Researcher: The target is an HxlR family transcriptional regulator from Actinomycetes: MLPEHLDPDALLWDLHRRIVPENLPAAPTLVEFRFPEHGPRPYYLLARRPDVTVCDEDGGHPVALRIEADLDALTRYWLGEVGWSHLLRADLITLTGPSTLRRAFPTWFSGYLLAAKSA

The starting minibinder is: SSELYLKLLLRLFFDFFYLERNGPEDREEIEKELKEILSKMNREQRRSAFSELQKAKFKDSDDVEEFLRKLRRMIR

Folding the sequences together gives this model.
């Protein structure tokens, strides 16, 4: 009963391909995603300039930023249908970690989608 | 939801076709064709198409056209 995890895989795959390299952290920075409505399984992105890698496991890195999100809402945000501030205010996304990382995270990804909604 | 998944796949496939500027010049026709193909697929077929996309390389527009033909064969 795990076919629903395919939706997070596609979303994370698209995120890792649509990055703003100069905004990525220089040191390896592991981000853990959880989507409660799709089970307890975590998903990982490893950010290190100039790339983001989708990982199956933590790879021995400590988690620097934990993100709990409503998968449909995060996907709508990524597609440009809702804004980042909406996700935060409606508690559709929760970020746990250093404030600098929490503020930087949305800037790591393509400005095309962020400019259409976050402006 | 399956509608959101379709929208995500359309965006993802289109970006792959044009990331290196190797796709056919008529982008609107390619997007329309891709939407038609993916809309006819069930969930398992869309998952297979995504897997094939992750393996593919697009050196020129002929590669995009060949990939679209591959997708059409998946729905028959």
């Amino acid at each position: 009963m795990l076919p629903e995890h395919l939706d997070p895989d596609a979303l994370l795959w698209d995120l890792h391909r649509r990055i703003v390299p100069e905004n990525l952290p220089a040191a390896p920075t592991l981000v853990e995603f959880r989507f409660p409505e799709h089970g307890p399984r975590p998903y990982y992105l490893l950010a290190r300039r100039p790339d983001v890698t989708v990982c199956d496991e933590d790879g021995g890195h400590p988690v620097a930023l934990r993100i709990e999100a409503d998968l449909d809402a995060l996907t709508r945000y990524w597609l440009g249908e809702v804004g980042w501030s909406h996700l935060l205010r409606a508690d559709l996304i929760t970020l746990t970690g250093p404030s600098t990382l929490r503020r930087a995270f949305p800037t790591w990804f393509s400005g095309y989608l962020l400019a259409a909604k976050s402006a | 939801s399956s509608e959101l998944y379709l929208k995500l796949l359309l965006r993802l496939f289109f970006d792959f076709f044009y990331l290196e500027r190797n796709g056919p010049e008529d982008r609107e026709e390619i997007e329309k064709e891709l939407k038609e193909i993916l809309s006819k697929m069930n969930r398992e077929q869309r998952r297979s198409a995504f897997s094939e996309l992750q393996k593919a390389k697009f050196k020129d527009s002929d590669d995009v056209e060949e990939f679209l033909r591959k997708l059409r064969r998946m729905i028959r």

Modeller: Every structure and binding effect discussed here is a computational prediction, not a measurement.

Researcher: The first round is p.Leu12Asn. Binder Leu12, on helix 1, rests against target Trp13 and Asp14. Is the replacement affinity-enhancing, affinity-reducing or neutral?

Modeller: Affinity-reducing, by prediction, so the starting design remains the baseline. No reliable bound arrangement emerges. Polar asparagine probably covers the tryptophan less well than leucine.

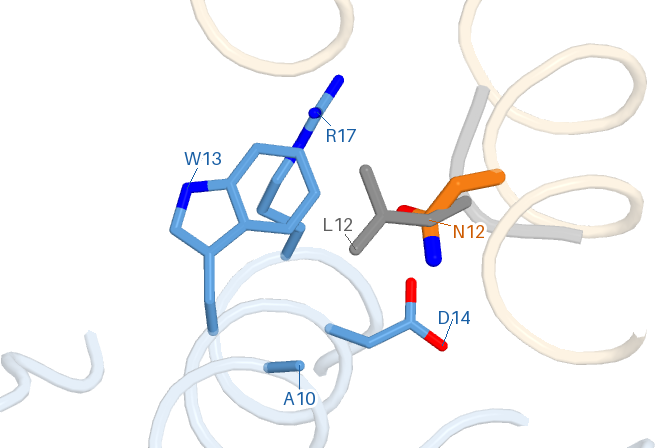
Binder p.Leu12Asn near target Trp13 and Asp14, with the old side chain gray, the new one orange and target residues blue. Throughout, dashed lines are the polar contacts of just the one model drawn; the text follows the consensus of the predictions, so the two can differ.

Researcher: Binder Gln54, on helix 3, also touches target Trp13. Is p.Gln54Ala tighter or looser than the baseline?

Modeller: Looser in the model, with its placement uncertain. Alanine may be too short to reach the ring.

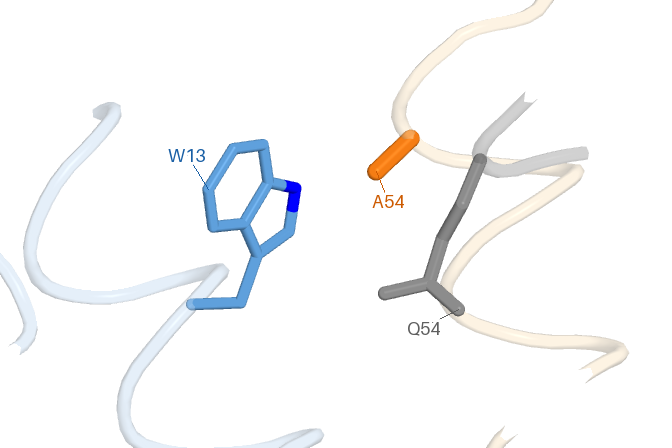
Binder p.Gln54Ala beside target Trp13.

Researcher: Binder Leu4 lies against target Asp72 and Arg76, while binder Asp15 pairs with target Arg18 near the like-charged Asp14. Does p.Leu4Val + p.Asp15Val make association less stable?

Modeller: Yes, predicted stability falls, and no dependable pose remains. Reduced packing or the missing salt bridge could be responsible; the two replacements cannot be separated.

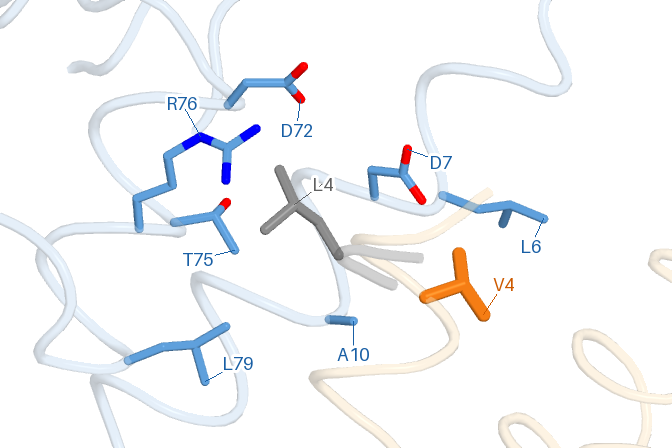
Binder p.Leu4Val, overlaid on the earlier pose, near target Asp72 and Arg76.

Researcher: Binder Arg47, on helix 3, contacts target Leu6. Does p.Arg47Met weaken or strengthen association?

Modeller: It is predicted to weaken it, leaving the docking uncertain. Methionine offers a long side chain but no positive charge, which may matter beside this acidic target loop.

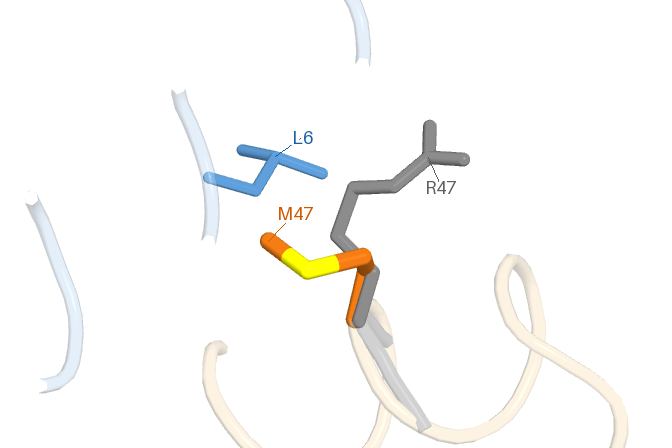
Binder p.Arg47Met, overlaid on the earlier pose, beside target Leu6.

Researcher: Binder Arg43, on the same helix, forms a salt bridge with target Glu4. Keep or toss p.Arg43Phe?

Modeller: Keep; computed binding improves, and this becomes the baseline. Phe43 lies against target His5, Leu6 and Asp7, and target Leu6 now touches binder Leu4 instead of Arg47. Covering this loop with a ring seems worth more than the salt bridge.

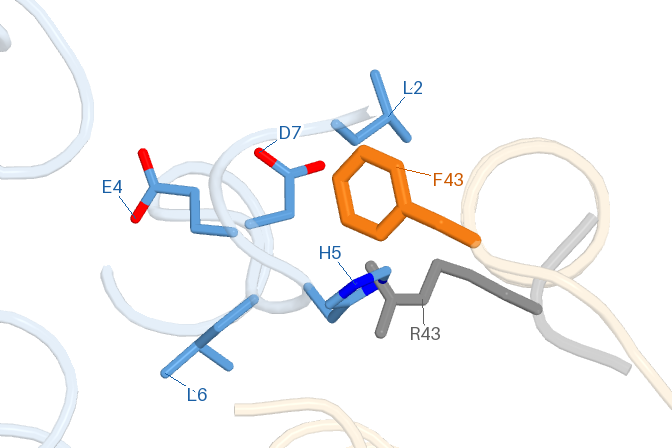
Binder p.Arg43Phe near target Glu4, His5, Leu6 and Asp7.

Researcher: Binder Phe16, on helix 1, sits against target Trp13 and Arg17. Should I expect p.Phe16Tyr to leave binding intact or change it?

Modeller: Expect a large change for the better, making this the baseline. Tyr16 hydrogen-bonds to both target residues and still leans on Arg17, which gains a salt bridge with binder Asp15. The added hydroxyl probably satisfies polar groups that phenylalanine could only touch.

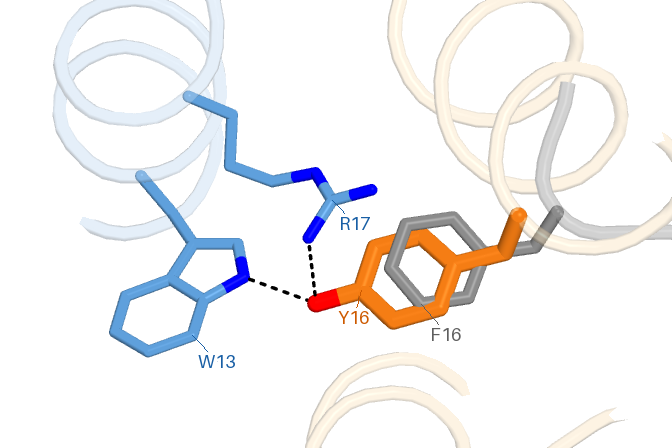
Binder p.Phe16Tyr with target Trp13 and Arg17.

Researcher: Binder Glu3, on helix 1, has no lasting contact with the target. How would you categorise p.Glu3Lys?

Modeller: Strongly affinity-reducing in the prediction. Lys3 finds no steady partner either, but binder Lys7 leaves target Leu79, binder Asp15 loses its bridge to target Arg17, and binder Tyr16 loses its hydrogen bond to target Trp13. The charge reversal appears to act indirectly.

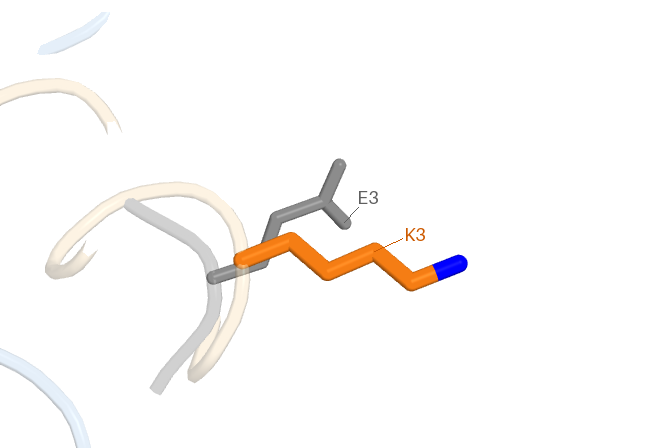
Binder p.Glu3Lys, with no target residue close enough to draw.

Researcher: On binder helix 3, Ser51 has no regular target partner, and Gln54 touches target Trp13. Is p.Ser51Arg + p.Gln54Lys tighter or looser?

Modeller: Tighter, as modelled, and both replacements join the baseline. Arg51 makes no persistent contact, Lys54 stays against target Trp13, and binder Arg47 gains packing with target Asp7. Extra positive charge may suit this acidic surface, but neither replacement can be credited alone.

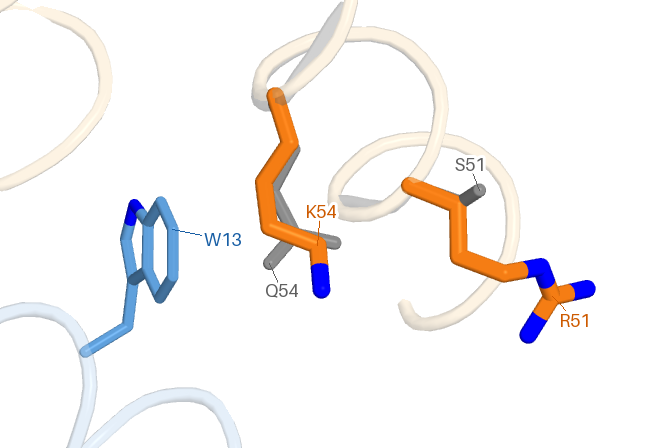
Binder p.Ser51Arg + p.Gln54Lys with target Trp13.

Researcher: Binder Arg11, on helix 1, now bridges to target Asp14 and touches target Arg18 despite their like charges. Does p.Arg11Val destabilise the complex?

Modeller: Yes, the computed association becomes much less stable. Valine only grazes target Asp14 and Leu79, and binder Leu8 also loses touch with that aspartate. Arginine's reach and salt bridge likely outweigh the nearby repulsion.

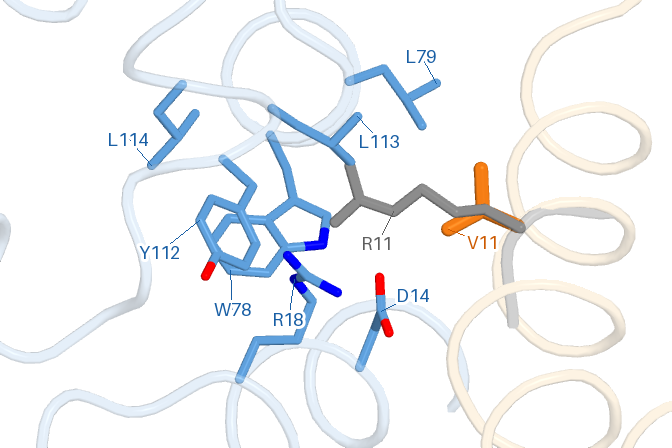
Binder p.Arg11Val near target Asp14, Arg18 and Leu79.

Researcher: Binder Leu53, on helix 3, makes no consistent target contact. Does p.Leu53Phe strengthen or weaken association?

Modeller: It weakens the modelled association. Phe53 reaches target Trp13, but binder Leu8 trades target Asp14 for Thr75, and binder Arg11 leaves target Arg18. The extra bulk may shift how helix 1 sits.

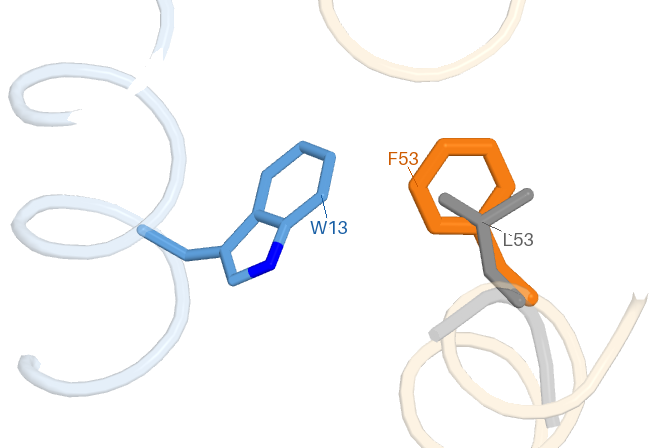
Binder p.Leu53Phe beside target Trp13.

Researcher: Binder Leu71, on helix 4, also lacks a steady target partner. Is p.Leu71Phe one to keep or toss?

Modeller: Toss; predicted binding worsens greatly. Phe71 stays off the target. Binder Leu4 and Leu8 gain target Thr75, and binder Tyr5 gains target Ala10. However, target Asp14 loses binder Leu8, and target Arg17 loses its bonds to binder Asp15 and Tyr16. Perhaps the larger ring disturbs the binder's own packing.

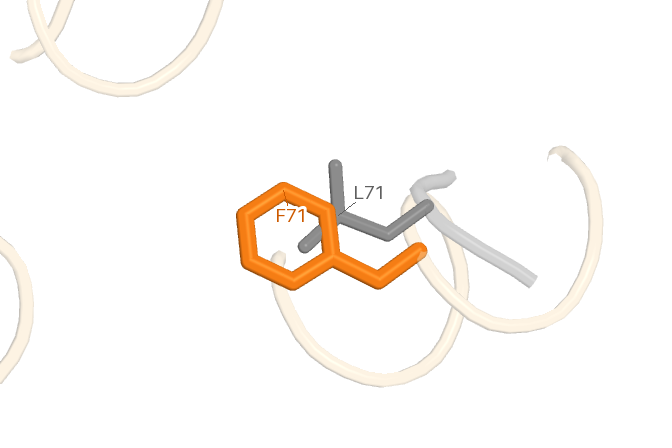
Binder p.Leu71Phe, with no target residue near enough to show.

Researcher: Binder Lys54 rests on target Trp13. Would p.Lys54Asn leave binding intact or change it?

Modeller: The prediction changes much for the worse, although Asn54 keeps that contact and adds a hydrogen bond to it. Binder Arg11 picks up target Leu79, while binder Ser2 loses target Glu4. A longer side chain may suit the tryptophan better, but the contacts hardly explain so large a drop.

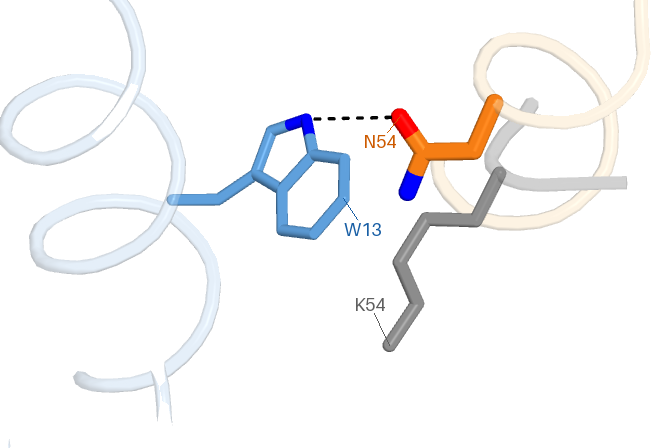
Binder p.Lys54Asn beside target Trp13.

Researcher: In the current baseline, binder Leu12 touches target Asp14. Does p.Leu12Tyr count as affinity-enhancing, affinity-reducing or neutral?

Modeller: Sharply affinity-reducing, as computed. Tyr12 packs against and hydrogen-bonds to target Trp13 and Arg17. Yet binder Arg11 moves from target Arg18 toward Trp78 and Gly111, binder Asp15 loses its bridge to target Arg17, and binder Ser2 leaves target Glu4. Tyrosine may be too bulky to fit without displacing its neighbours.

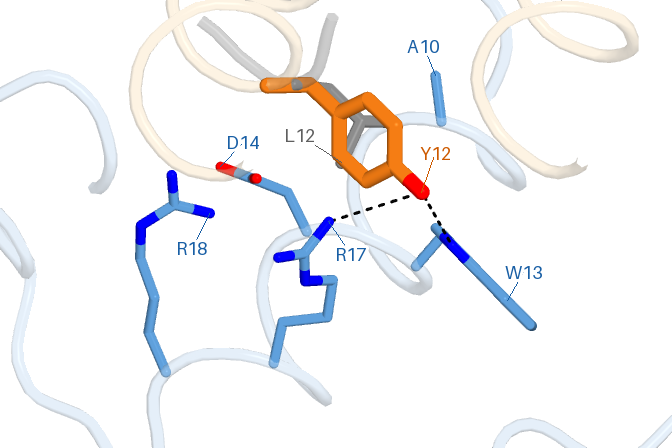
Binder p.Leu12Tyr near target Trp13, Asp14 and Arg17.

Researcher: Take p.Leu12Val + p.Leu53Phe, changing the binder leucine against target Asp14 and the helix 3 leucine without a steady partner. Tighter or looser?

Modeller: Looser, by prediction. Both new residues touch target Trp13, and Val12 retains target Asp14. Binder Leu4 and Leu8 gain target Thr75, and binder Glu20 replaces Asp15 in pairing with target Arg17. Binder Lys7 and Leu8 lose target Leu79 and Asp14, respectively. Since p.Leu53Phe was unfavourable alone, valine's share is unclear.

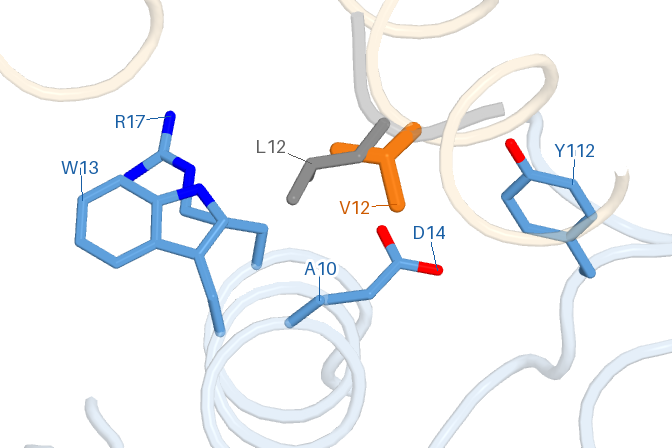
Binder p.Leu12Val near target Trp13 and Asp14.

Researcher: Binder Ser2, at the start of helix 1, sits against target Glu4. Does p.Ser2Lys make association less stable?

Modeller: Yes, far less stable in the model. Lys2 merely brushes target His5, forming no salt bridge with the glutamate. Binder Arg47 loses its packing against target Asp7, while binder Arg11 gains target Leu79. A small residue probably fits better beside this loop.

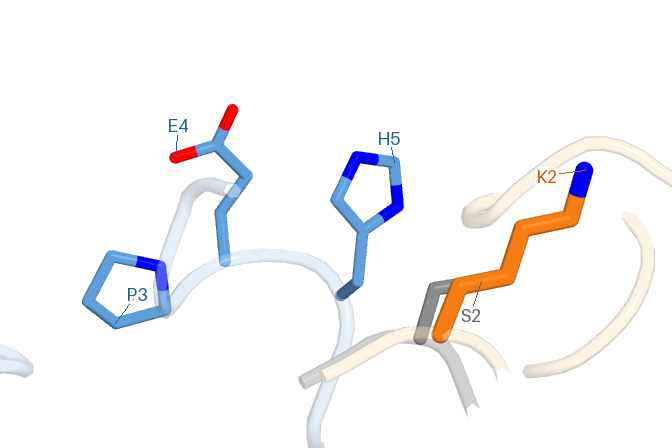
Binder p.Ser2Lys near target Pro3, Glu4 and His5.

Researcher: Binder Arg47 now lies against target Asp7 and forms a salt bridge with it. Does p.Arg47Glu weaken or strengthen association?

Modeller: It greatly weakens the predicted association. Glu47 puts negative charge beside target Asp7, likely turning attraction into repulsion. Binder Asp15 also nears the like-charged target Asp14, binder Ser2 loses target Glu4, and binder Arg11 gains target Leu79. Together with the methionine result, this suggests that position 47 needs positive charge.

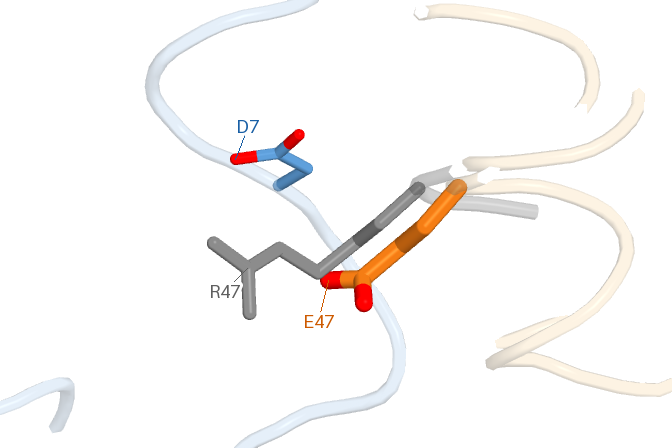
Binder p.Arg47Glu beside target Asp7.

Researcher: Which design comes out best overall?

Modeller: The one carrying p.Phe16Tyr + p.Arg43Phe + p.Ser51Arg + p.Gln54Lys. It is predicted to bind far better than the start, with a confidently modelled interface. Its sequence is: SSELYLKLLLRLFFDYFYLERNGPEDREEIEKELKEILSKMNFEQRRSAFRELKKAKFKDSDDVEEFLRKLRRMIR

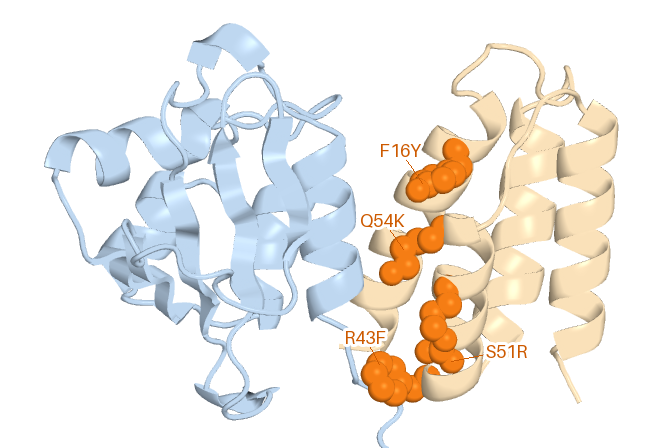
The whole final complex, with the target pale blue, the binder pale orange and side chains that differ from the start as orange spheres.

Researcher: What does this target want from a binder?

Modeller: The predictions favour an interface carried by binder helices 1 and 3. On helix 1, they favour tyrosine at 16 to hydrogen-bond with target Trp13 and Arg17, arginine at 11 to pair with target Asp14, a medium-sized hydrophobic leucine at 12, and a small serine at 2. Binder Leu4 against target Asp72 and Arg76, and binder Asp15 paired with target Arg17, look worth retaining, though they are only changed together.

On helix 3, they favour an aromatic ring at 43 against target His5, Leu6 and Asp7, positive charge at 47 facing target Asp7, and a long side chain at 54 on target Trp13, with lysine there supported alongside binder Arg51. Binder Ser1, Tyr5, Lys7, Leu8 and Phe50 also make contacts, but no round tests them.

The predictions argue against lysine at binder positions 2 and 3, shortening 11 or 54, removing or reversing the charge at 47, asparagine or tyrosine at 12, and phenylalanine at 53 or 71. They also caution against adding a contact at the expense of the existing network around target Trp13, Asp14 and Arg17.